User: The target is a BolA family transcriptional regulator from Pseudomonadota, possibly one domain of it, and the binder is a nanobody. Residues are numbered straight along each chain.
Target sequence: MSTPVIADMRSALESALAPRSLEIIDDSARHVGHTGARGGGHFRVTLVAEAFRGRSQLERHRLVYAALAPLMSGAVHAVNIIARAPDESV
Starting nanobody: QVQLQESGGGLVQAGGSLRLSCAASGSTSSVYQMGWYRQAPGKEREFVAGIAVFGIPDYADSVKGRFTISRDNDTVYLQMNSLKPEDTAVYYCAAGPWFGARDEEYWDYWGQGTQVTVSS

Co-folded model of the target and the binder:
């Protein structure tokens, strides 16, 4: 099951990047009371997408960050991103 | 392993300016955010400013309009203008793999600190 915010993140990433696989882990529970006044979530995002083929890690992270940007002003406070092309080792 | 080396601290009179710099070396390919914390004697270490490779700079309210963070690859800078005695602290460079995180636990690497002293 996913939370409402994870469902929103998944929808945004699927729409923008059509990933072959997508894992979103909510890291926020470990940091309750440490998120400051804003209270937004901290998420670890791992995805595999054909769109990453031939792109540098910086370009890949830019694509992911751009897809999530509308959510970063509210429910998504911080992200950690792992982005791989389909033929790359896991 | 990432090593962070701060420089630029010192003694300055109130109203003056200092520029801090911090160079990251080692395995820096996963360093996506860099920033500055400070710790005054007897106080908790606090966030000052942070910047990711393609994010907007983030500032603590107490320094907005006076401090400017900038980044050139693996080197981060903090231009500190209109300094006040309350800015006196040890300033620590920090780096990590997150985008947008302010909490200390999201920063994997820390420098040894550089002293900034603002005299009245």
No measured affinities back any of this: the structures and the verdicts on binding are all computed. The first step makes two replacements in the starting nanobody, V53F + Y106H, one in CDR2 and one in CDR3. Is this predicted to be a better binder?

Model: No, a much worse one by prediction, so the starting design remains the current lead. In that design, the binder's Val53 rests against the target's Leu58, a small greasy contact. Its Tyr106 packs against the target's His31 and His42 and hydrogen-bonds to Asp27 and His31. The altered nanobody has no reliably predicted placement, so its new contacts can't be read. Phe is still hydrophobic but bulkier than Val, while His is smaller than Tyr. Since both changed together, the loss can't be assigned to either.

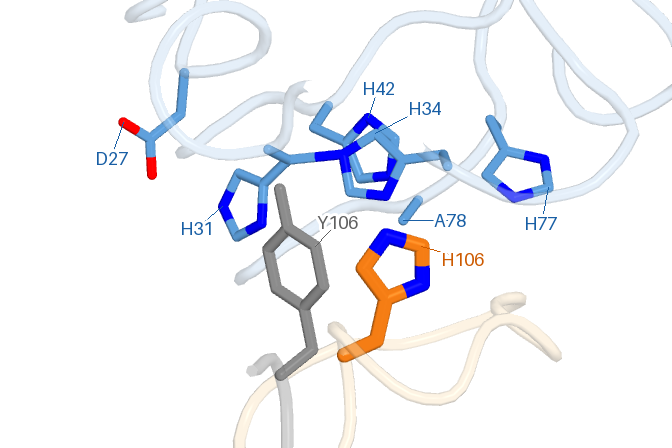
Y106H in close-up, with the old side chain in gray, the new one in orange and target residues, among them Asp27, His31 and His42, in blue. In every panel, a dashed line is a polar contact in that particular model; the description keeps to bonds found in a majority of the models.

User: Now V53Q alone, on the same lead. Give a verdict: tighter, looser or the same predicted binding?

Model: Much looser, according to the prediction, and Val53 stays. The position faces the target's Leu58, which offers only a hydrophobic side chain. Val suits that neighbor. Gln brings a polar amide, and a likely reason for the loss is that this group gains little from Leu58 while giving up its contact with water. That is an inference, because the model doesn't settle on a trustworthy position for the Gln variant.

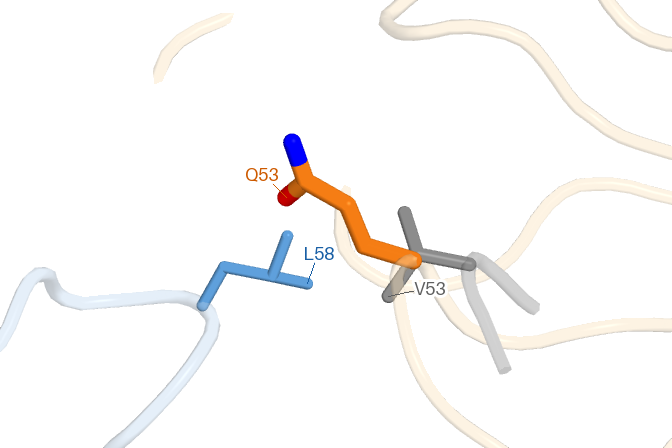
V53Q in close-up, beside the target's Leu58.

User: The next step pairs Y32F in CDR1 with Y106M in CDR3. Is predicted binding tightened or loosened?

Model: Loosened, by the look of the prediction, though not as drastically as in the previous step. The current lead doesn't change. Before the replacements, the binder's Tyr32 packs on the target's His61, and Tyr106 makes its contacts with Asp27, His31 and His42. Phe keeps the aromatic ring of Tyr32 but drops its hydroxyl. Met keeps some bulk at 106 but has neither a ring nor a hydroxyl. Losing polar groups may hurt beside such polar target residues, but the pair doesn't show which replacement matters, and the new pose is too uncertain to help.

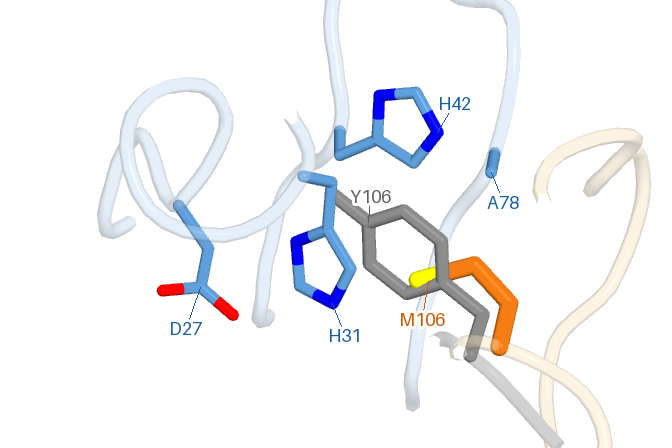
Y106M in close-up, with the target's Asp27, His31, His42 and Ala78.

User: Take Y106E by itself, again on the current lead. What is the net effect on predicted binding?

Model: A net loss, plain but not extreme, and Tyr106 is kept. Here the position is tested alone. Tyr106 combines an aromatic surface, packed on the target's His31 and His42, with hydrogen bonds to Asp27 and His31. Glu has no ring, and it carries a negative charge into a spot next to Asp27, which is also negative. Repulsion between the two is a reasonable inference for the loss. No dependable contacts are predicted for Glu106, so what it touches instead remains open.

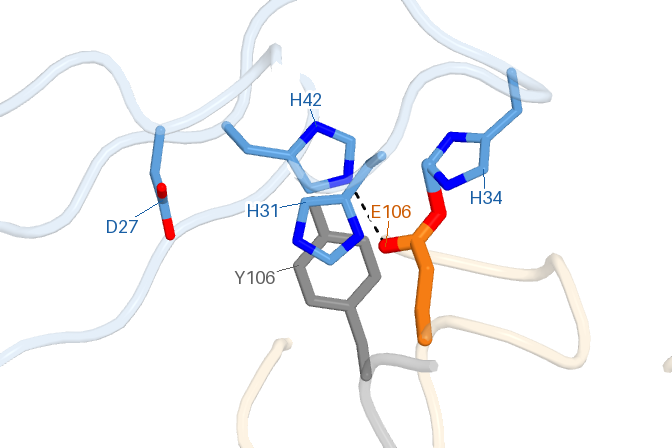
Y106E in close-up, with Asp27, His31, His34 and His42 of the target.

User: Next come V53S in CDR2 and A101Y in CDR3, made together. Is predicted binding higher or lower afterwards?

Model: Lower, by a clear margin in the prediction, so neither replacement is carried forward. Val53 has its hydrophobic contact with the target's Leu58, and Ser is both smaller and more polar. Ala101 only grazes the target's His42 and Ala78, and Tyr puts a far larger side chain there. Either change could plausibly cost binding, the first by weakening a greasy contact and the second by crowding. The two aren't separated here, and the predicted complex is too unsure to show where Tyr101 goes.

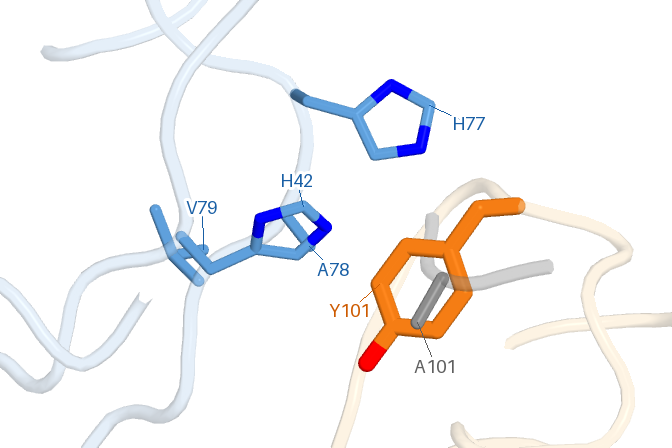
A101Y in close-up, near the target's His42, His77, Ala78 and Val79.

User: Another pair, both in CDR3: W98F + A101N. Rank the variant against the current lead: which is predicted to bind more strongly?

Model: The current lead, by a wide margin in the prediction. Its Trp98 has the broadest contact of any binder residue, lying against the target's Asp27, His42, Phe43, Arg44, Ala78, Val79 and Asn80. Phe is aromatic too, but smaller, so it can cover less of that surface. Ala101 has only slight contact with His42 and Ala78, and Asn adds size and polarity there. The variant's own contacts can't be trusted, and this pair alone leaves the blame undivided.

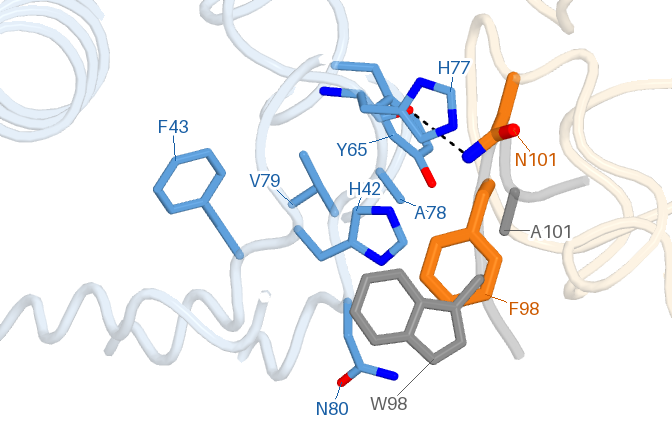
W98F and A101N in close-up, with target residues including His42, Phe43, Ala78, Val79 and Asn80.

User: Then W98F without the change at 101. Does it make this a better predicted binder?

Model: No, again a far worse one in the prediction, and Trp98 stays in the lead. With Ala101 untouched, this replacement is enough by itself to bring a large predicted loss. It doesn't tell us what Asn101 added to the previous step, if anything. The probable reason is size: Phe keeps an aromatic ring but gives up part of the wide surface that Trp lays across the target's strand residues and Asp27. The variant gets no firm placement, so which of those contacts survive is unknown.

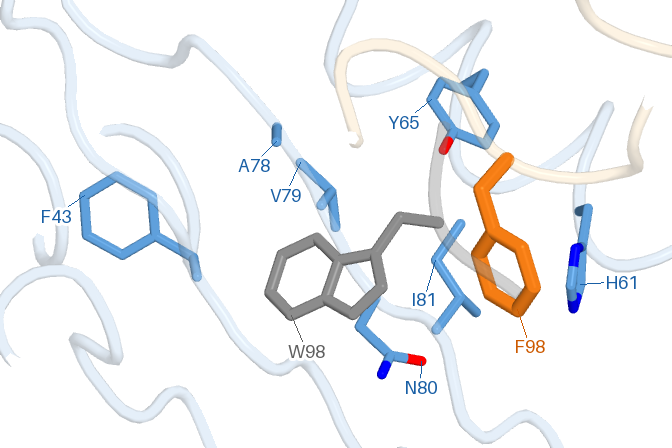
W98F in close-up, with Phe43, Ala78, Val79, Asn80 and other nearby target residues.

User: D103L is also in CDR3. Verdict on the predicted binding: tighter, looser or the same?

Model: Much looser, as predicted, and Asp103 is retained. The contacts don't explain this one. In the current lead, Asp103 has no steady partner on the target, so there is no obvious interaction to lose. What can be said is that the replacement swaps a negatively charged side chain for a greasy one, a drastic change of character. The Leu variant can't be placed with any certainty, so the source of the loss stays open.

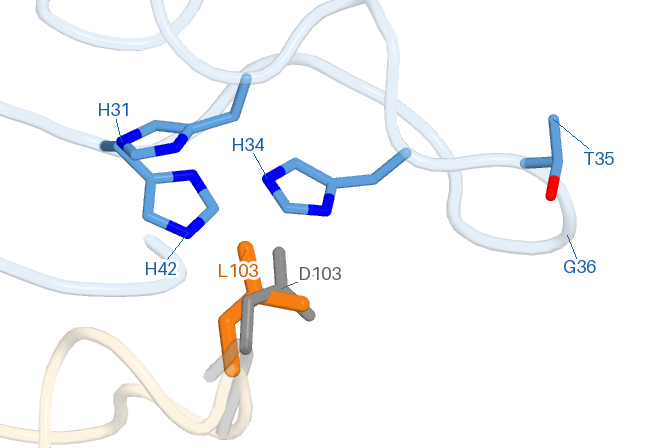
D103L in close-up, with the target's His31, His34, Thr35, Gly36 and His42 nearby.

User: A101Q comes next, as a single replacement. Is the nanobody's predicted grip tightened or loosened?

Model: Loosened, and heavily, if the prediction holds. Ala101 therefore remains. This is the first look at position 101 with nothing else altered. The small Ala side chain makes only fleeting contact with the target's His42 and Ala78, so little is lost by removing it. The more likely trouble is what arrives: Gln is longer and polar, and may not fit where the loop runs close to the target. No convincing pose comes out for it, so that remains an inference.

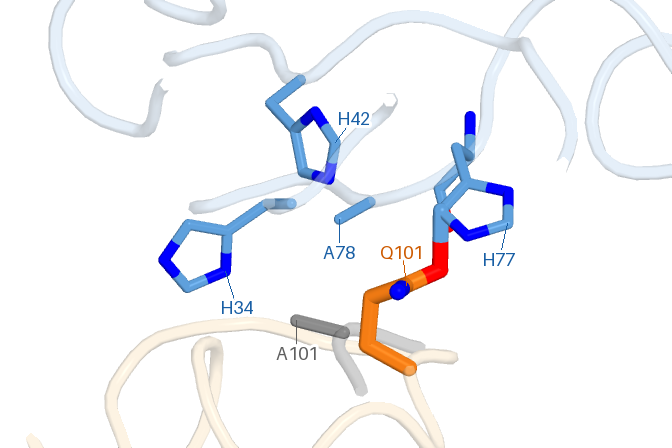
A101Q in close-up, with His34, His42, His77 and Ala78 of the target.

User: Back in CDR2, F54I. What is the net effect on predicted binding?

Model: A net loss, of moderate size in the prediction, and Phe54 is kept. Phe54 packs on a cluster of target helix residues: Leu58, His61, Arg62 and Tyr65. Ile is also hydrophobic, so greasiness alone doesn't seem to be enough. It lacks the flat aromatic ring, which can stack with His and Tyr and also sit well against Arg. Losing that ring is the likeliest reason, though the Ile side chain's own contacts aren't reliably resolved.

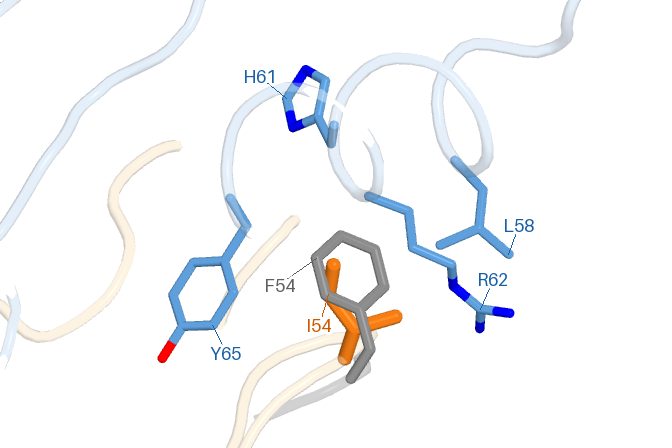
F54I in close-up, with the target's Leu58, His61, Arg62 and Tyr65.

User: And F54V at the same position, still on the current lead? Is predicted binding higher or lower?

Model: Lower, with a clear loss much like the one for Ile. The lead keeps Phe54. Val is another hydrophobic side chain without a ring, and smaller still, so it should cover less of the patch formed by the target's Leu58, His61, Arg62 and Tyr65. The two results agree with the inference that an aromatic side chain suits this spot better than a branched aliphatic one. As before, the variant's pose is too doubtful to list new contacts.

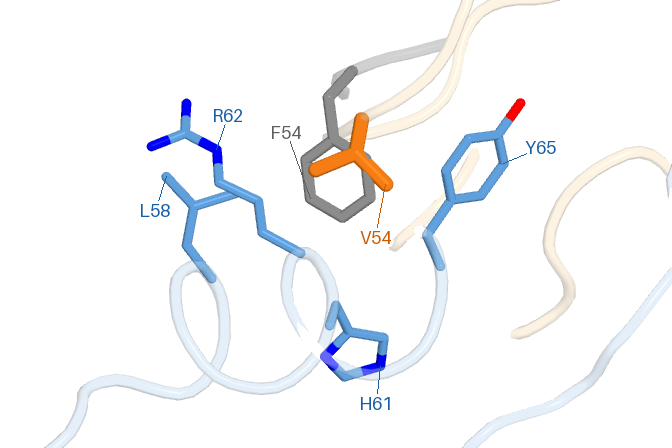
F54V in close-up, against Leu58, His61, Arg62 and Tyr65 of the target.

User: Position 53 once more, now V53K. Rank it against the current lead: which is predicted to bind the target more strongly?

Model: The current lead, and by a large predicted margin. Lys puts a positive charge at the end of a long, flexible side chain where Val had a compact hydrophobic contact with the target's Leu58. Leu58 can't pair with that charge, which is the simplest inferred reason for the drop. It matches the poor result for Gln, the other polar side chain tried here alone. The Lys variant has no settled position of its own, and Val53 carries on.

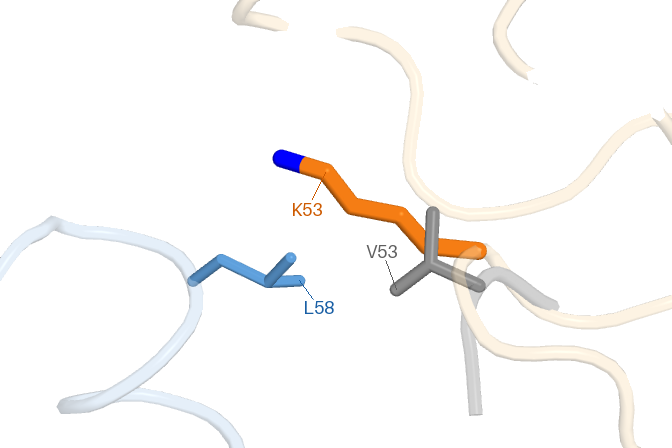
V53K beside the target's Leu58, with the variant laid onto the earlier design's pose.

User: P97A, in CDR3. Does this make a better predicted binder?

Model: Yes, it's predicted to be better, so Ala97 joins the current lead. The contacts don't offer a neat explanation. Pro97 makes a hydrogen bond through its backbone to the target's Asn80, and in the new model Ala97 only lightly touches that residue. Meanwhile the binder's Asp103, which had no steady partner before, now hydrogen-bonds to the target's His31. That new bond may help offset the weaker contact at 97. Ala also leaves the backbone freer than Pro does, but whether that matters here is a guess.

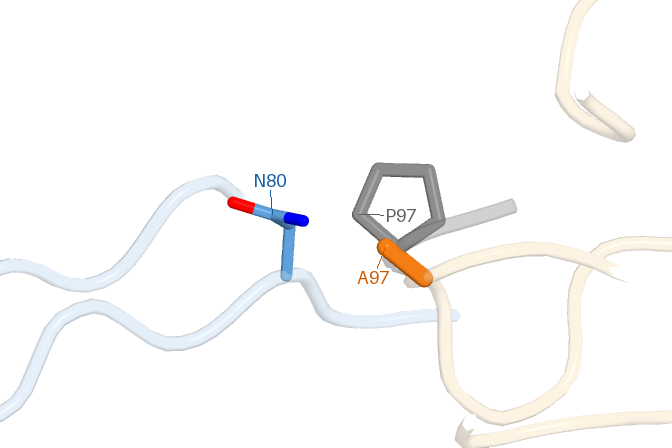
P97A in close-up, at the target's Asn80.

User: With Ala97 in place, the next step is G100I, also in CDR3. Verdict: predicted tighter, looser or the same?

Model: Looser by a long way in the prediction, and Gly100 stays. Glycine has no side chain, and here it just brushes the target's His77 and Ala78. Ile adds a bulky branched group at a point where the loop is already close to the target. Crowding is the natural inference, since there was hardly any contact to lose. The model gives no reliable arrangement for the Ile variant, so a clash can be suspected but not seen.

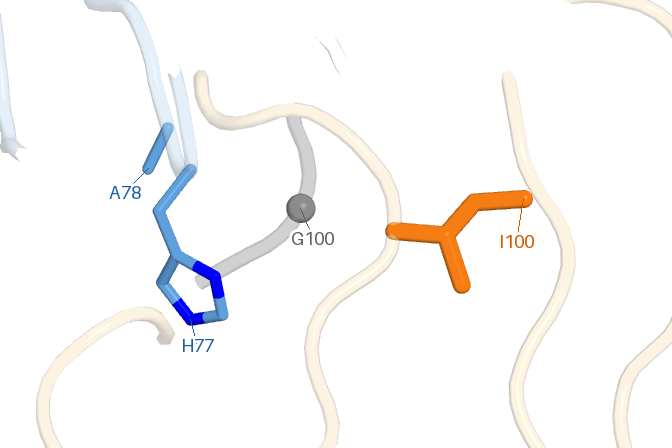
G100I in close-up, with the target's His77 and Ala78.

User: Now a pair across two loops: G55D in CDR2 and D103F in CDR3. Is predicted binding tightened or loosened?

Model: Loosened, severely, by the prediction, and both replacements are dropped. Gly55 has just a slight contact with the target's Tyr65, and Asp adds a charged side chain there. In the current lead Asp103 hydrogen-bonds to the target's His31 and packs on it. Phe can't make that side-chain hydrogen bond, so its loss is one candidate reason. The step doesn't separate the two positions, however, and the variant's interface isn't confidently predicted.

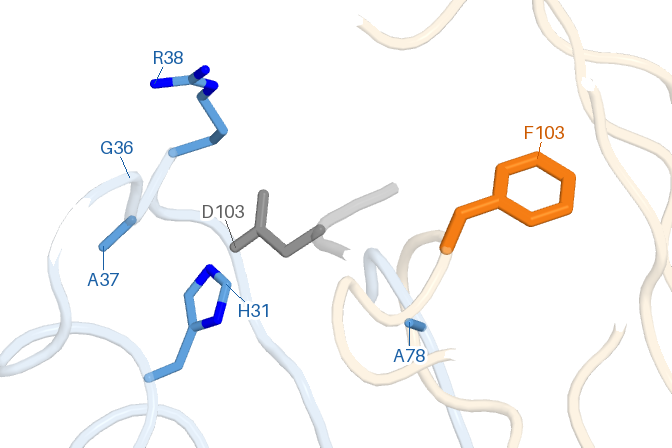
D103F near His31, Gly36, Ala37, Arg38 and Ala78 of the target, with the variant laid onto the earlier design's pose.

User: G100D revisits the glycine in CDR3. What is the net effect on predicted binding?

Model: A large net loss, as computed, so the glycine holds its place. Asp is smaller than Ile and charged rather than greasy, yet it fares badly too. What the two share is a side chain where Gly has none. That supports the inference that this point, next to the target's His77 and Ala78, has little room to spare. Asp100 itself has no dependable predicted contacts.

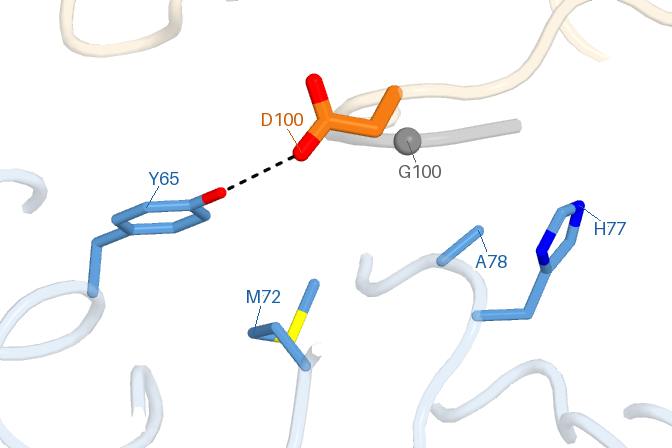
G100D in close-up, with the target's Tyr65, Met72, His77 and Ala78.

User: F99Y is the next CDR3 replacement. Is predicted binding higher or lower with it?

Model: Higher, and by a large predicted margin, so Tyr99 becomes part of the current lead. Phe99 packs on the target's His61, Tyr65, Val79 and Ile81, and its backbone pairs with the backbone of Val79. Tyr99 keeps all of that and adds a hydrogen bond to His61. The likely reason is simple: Tyr has the same ring as Phe plus a hydroxyl, so it gains a polar interaction without giving up its hydrophobic contact. With only one replacement made, the predicted gain belongs to it.

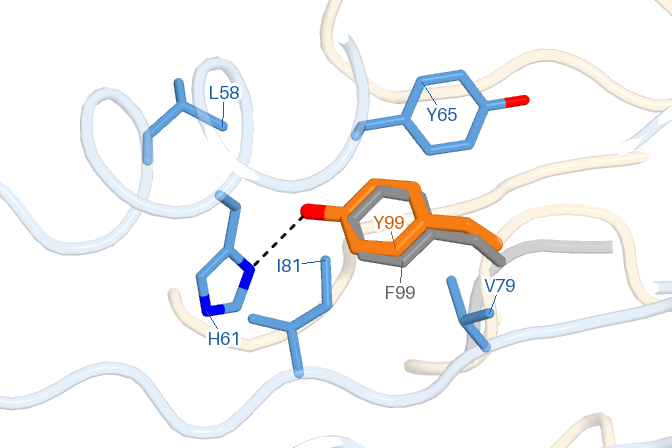
F99Y in close-up, with Leu58, His61, Tyr65, Val79 and Ile81 of the target.

User: On top of that, V53I in CDR2 together with W107Y in CDR3. Rank the pair against the current lead: which is predicted to bind more strongly?

Model: The variant, by a clear predicted margin, and both replacements are carried forward. Ile53 still packs on the target's Leu58, as Val53 did. Ile is slightly larger and just as hydrophobic, so it suits that neighbor and may fill the contact a little better. Position 107 has no steady target contact either before or after, so the interface says nothing about what Tyr does there. Because the two arrived together, the gain can't be credited to either one.

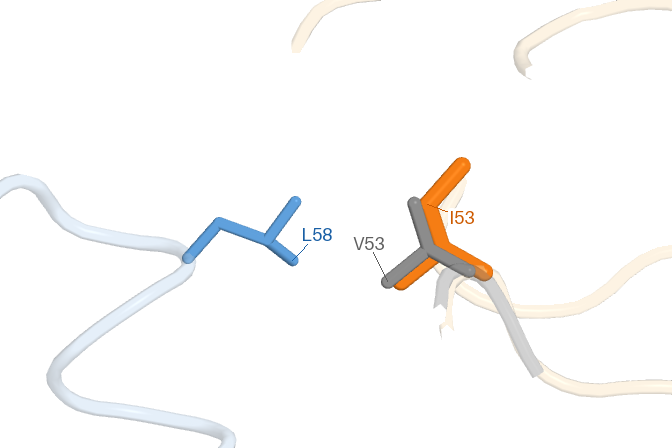
V53I in close-up, against the target's Leu58.

User: Y106E again, this time on the improved lead. Does it make a better predicted binder now?

Model: No, a far worse one in the prediction, and Tyr106 stays. This time the new contacts can be read. Glu106 still packs on the target's His31 and His42 and gains a hydrogen bond to His42, but the hydrogen bonds to Asp27 and His31 are gone. Nearby, the binder's Asp103 forms a salt bridge with the target's Arg38, while Glu105 no longer packs on His31. So new polar contacts appear, yet they don't seem to make up for what Tyr provided. Placing a negative charge near Asp27 remains a plausible part of the cost.

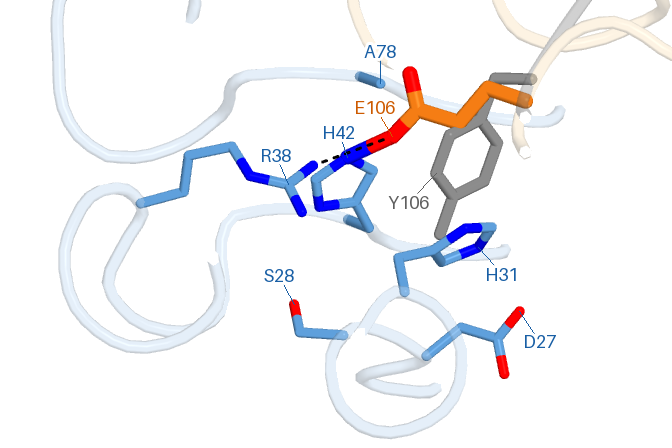
Y106E in close-up on the later design, with target residues including Asp27, His31, Arg38 and His42.

User: Which design stands at the end, and how does it compare with the start?

Model: The best design is the starting nanobody with V53I, P97A, F99Y and W107Y, and it is predicted to bind far better than the start.
Final sequence: QVQLQESGGGLVQAGGSLRLSCAASGSTSSVYQMGWYRQAPGKEREFVAGIAIFGIPDYADSVKGRFTISRDNDTVYLQMNSLKPEDTAVYYCAAGAWYGARDEEYYDYWGQGTQVTVSS

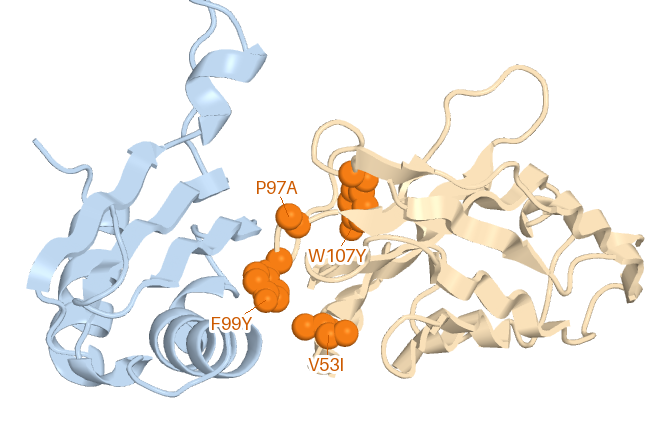
The whole final complex, with the target in pale blue, the binder in pale orange and the side chains that differ from the start as orange spheres.

User: What, then, does this target want from a binder?

Model: The predictions favor a nanobody that lays aromatic side chains over the target's mixed greasy and polar surface, with a few well-placed hydrogen bonds. In CDR3, Trp98 covers the broadest area, and even Phe looks too small a substitute. Position 99 favors Tyr over Phe, keeping the ring and adding a hydrogen bond to the target's His61. Position 106 also favors Tyr, which reaches Asp27, His31 and His42. Glu does poorly there in both settings, while His and Met were tried only alongside other changes.

In CDR2, position 53 faces Leu58 and favors a compact aliphatic side chain. Val and Ile both serve, though Ile's advantage is unproven because W107Y came with it. Polar Gln and charged Lys are best avoided. Ser and Phe appeared only in losing pairs, so their own effects are less certain. Position 54 favors Phe over Ile or Val, against Leu58, His61, Arg62 and Tyr65.

The tight spots matter as much. Position 100 favors Gly, with both Ile and Asp costly, and 101 favors Ala over Gln. Ala is preferred to Pro at 97, where the final model again shows a backbone hydrogen bond to Asn80. Asp is worth keeping at 103: Leu alone is costly, and in the final model Asp103 hydrogen-bonds to His42. Tyr32, on His61, and Glu105, hydrogen-bonded to His31, complete the interface, but neither was tested alone. The general caution is to avoid bulk where the loop runs close to the target, and polar or charged groups against Leu58.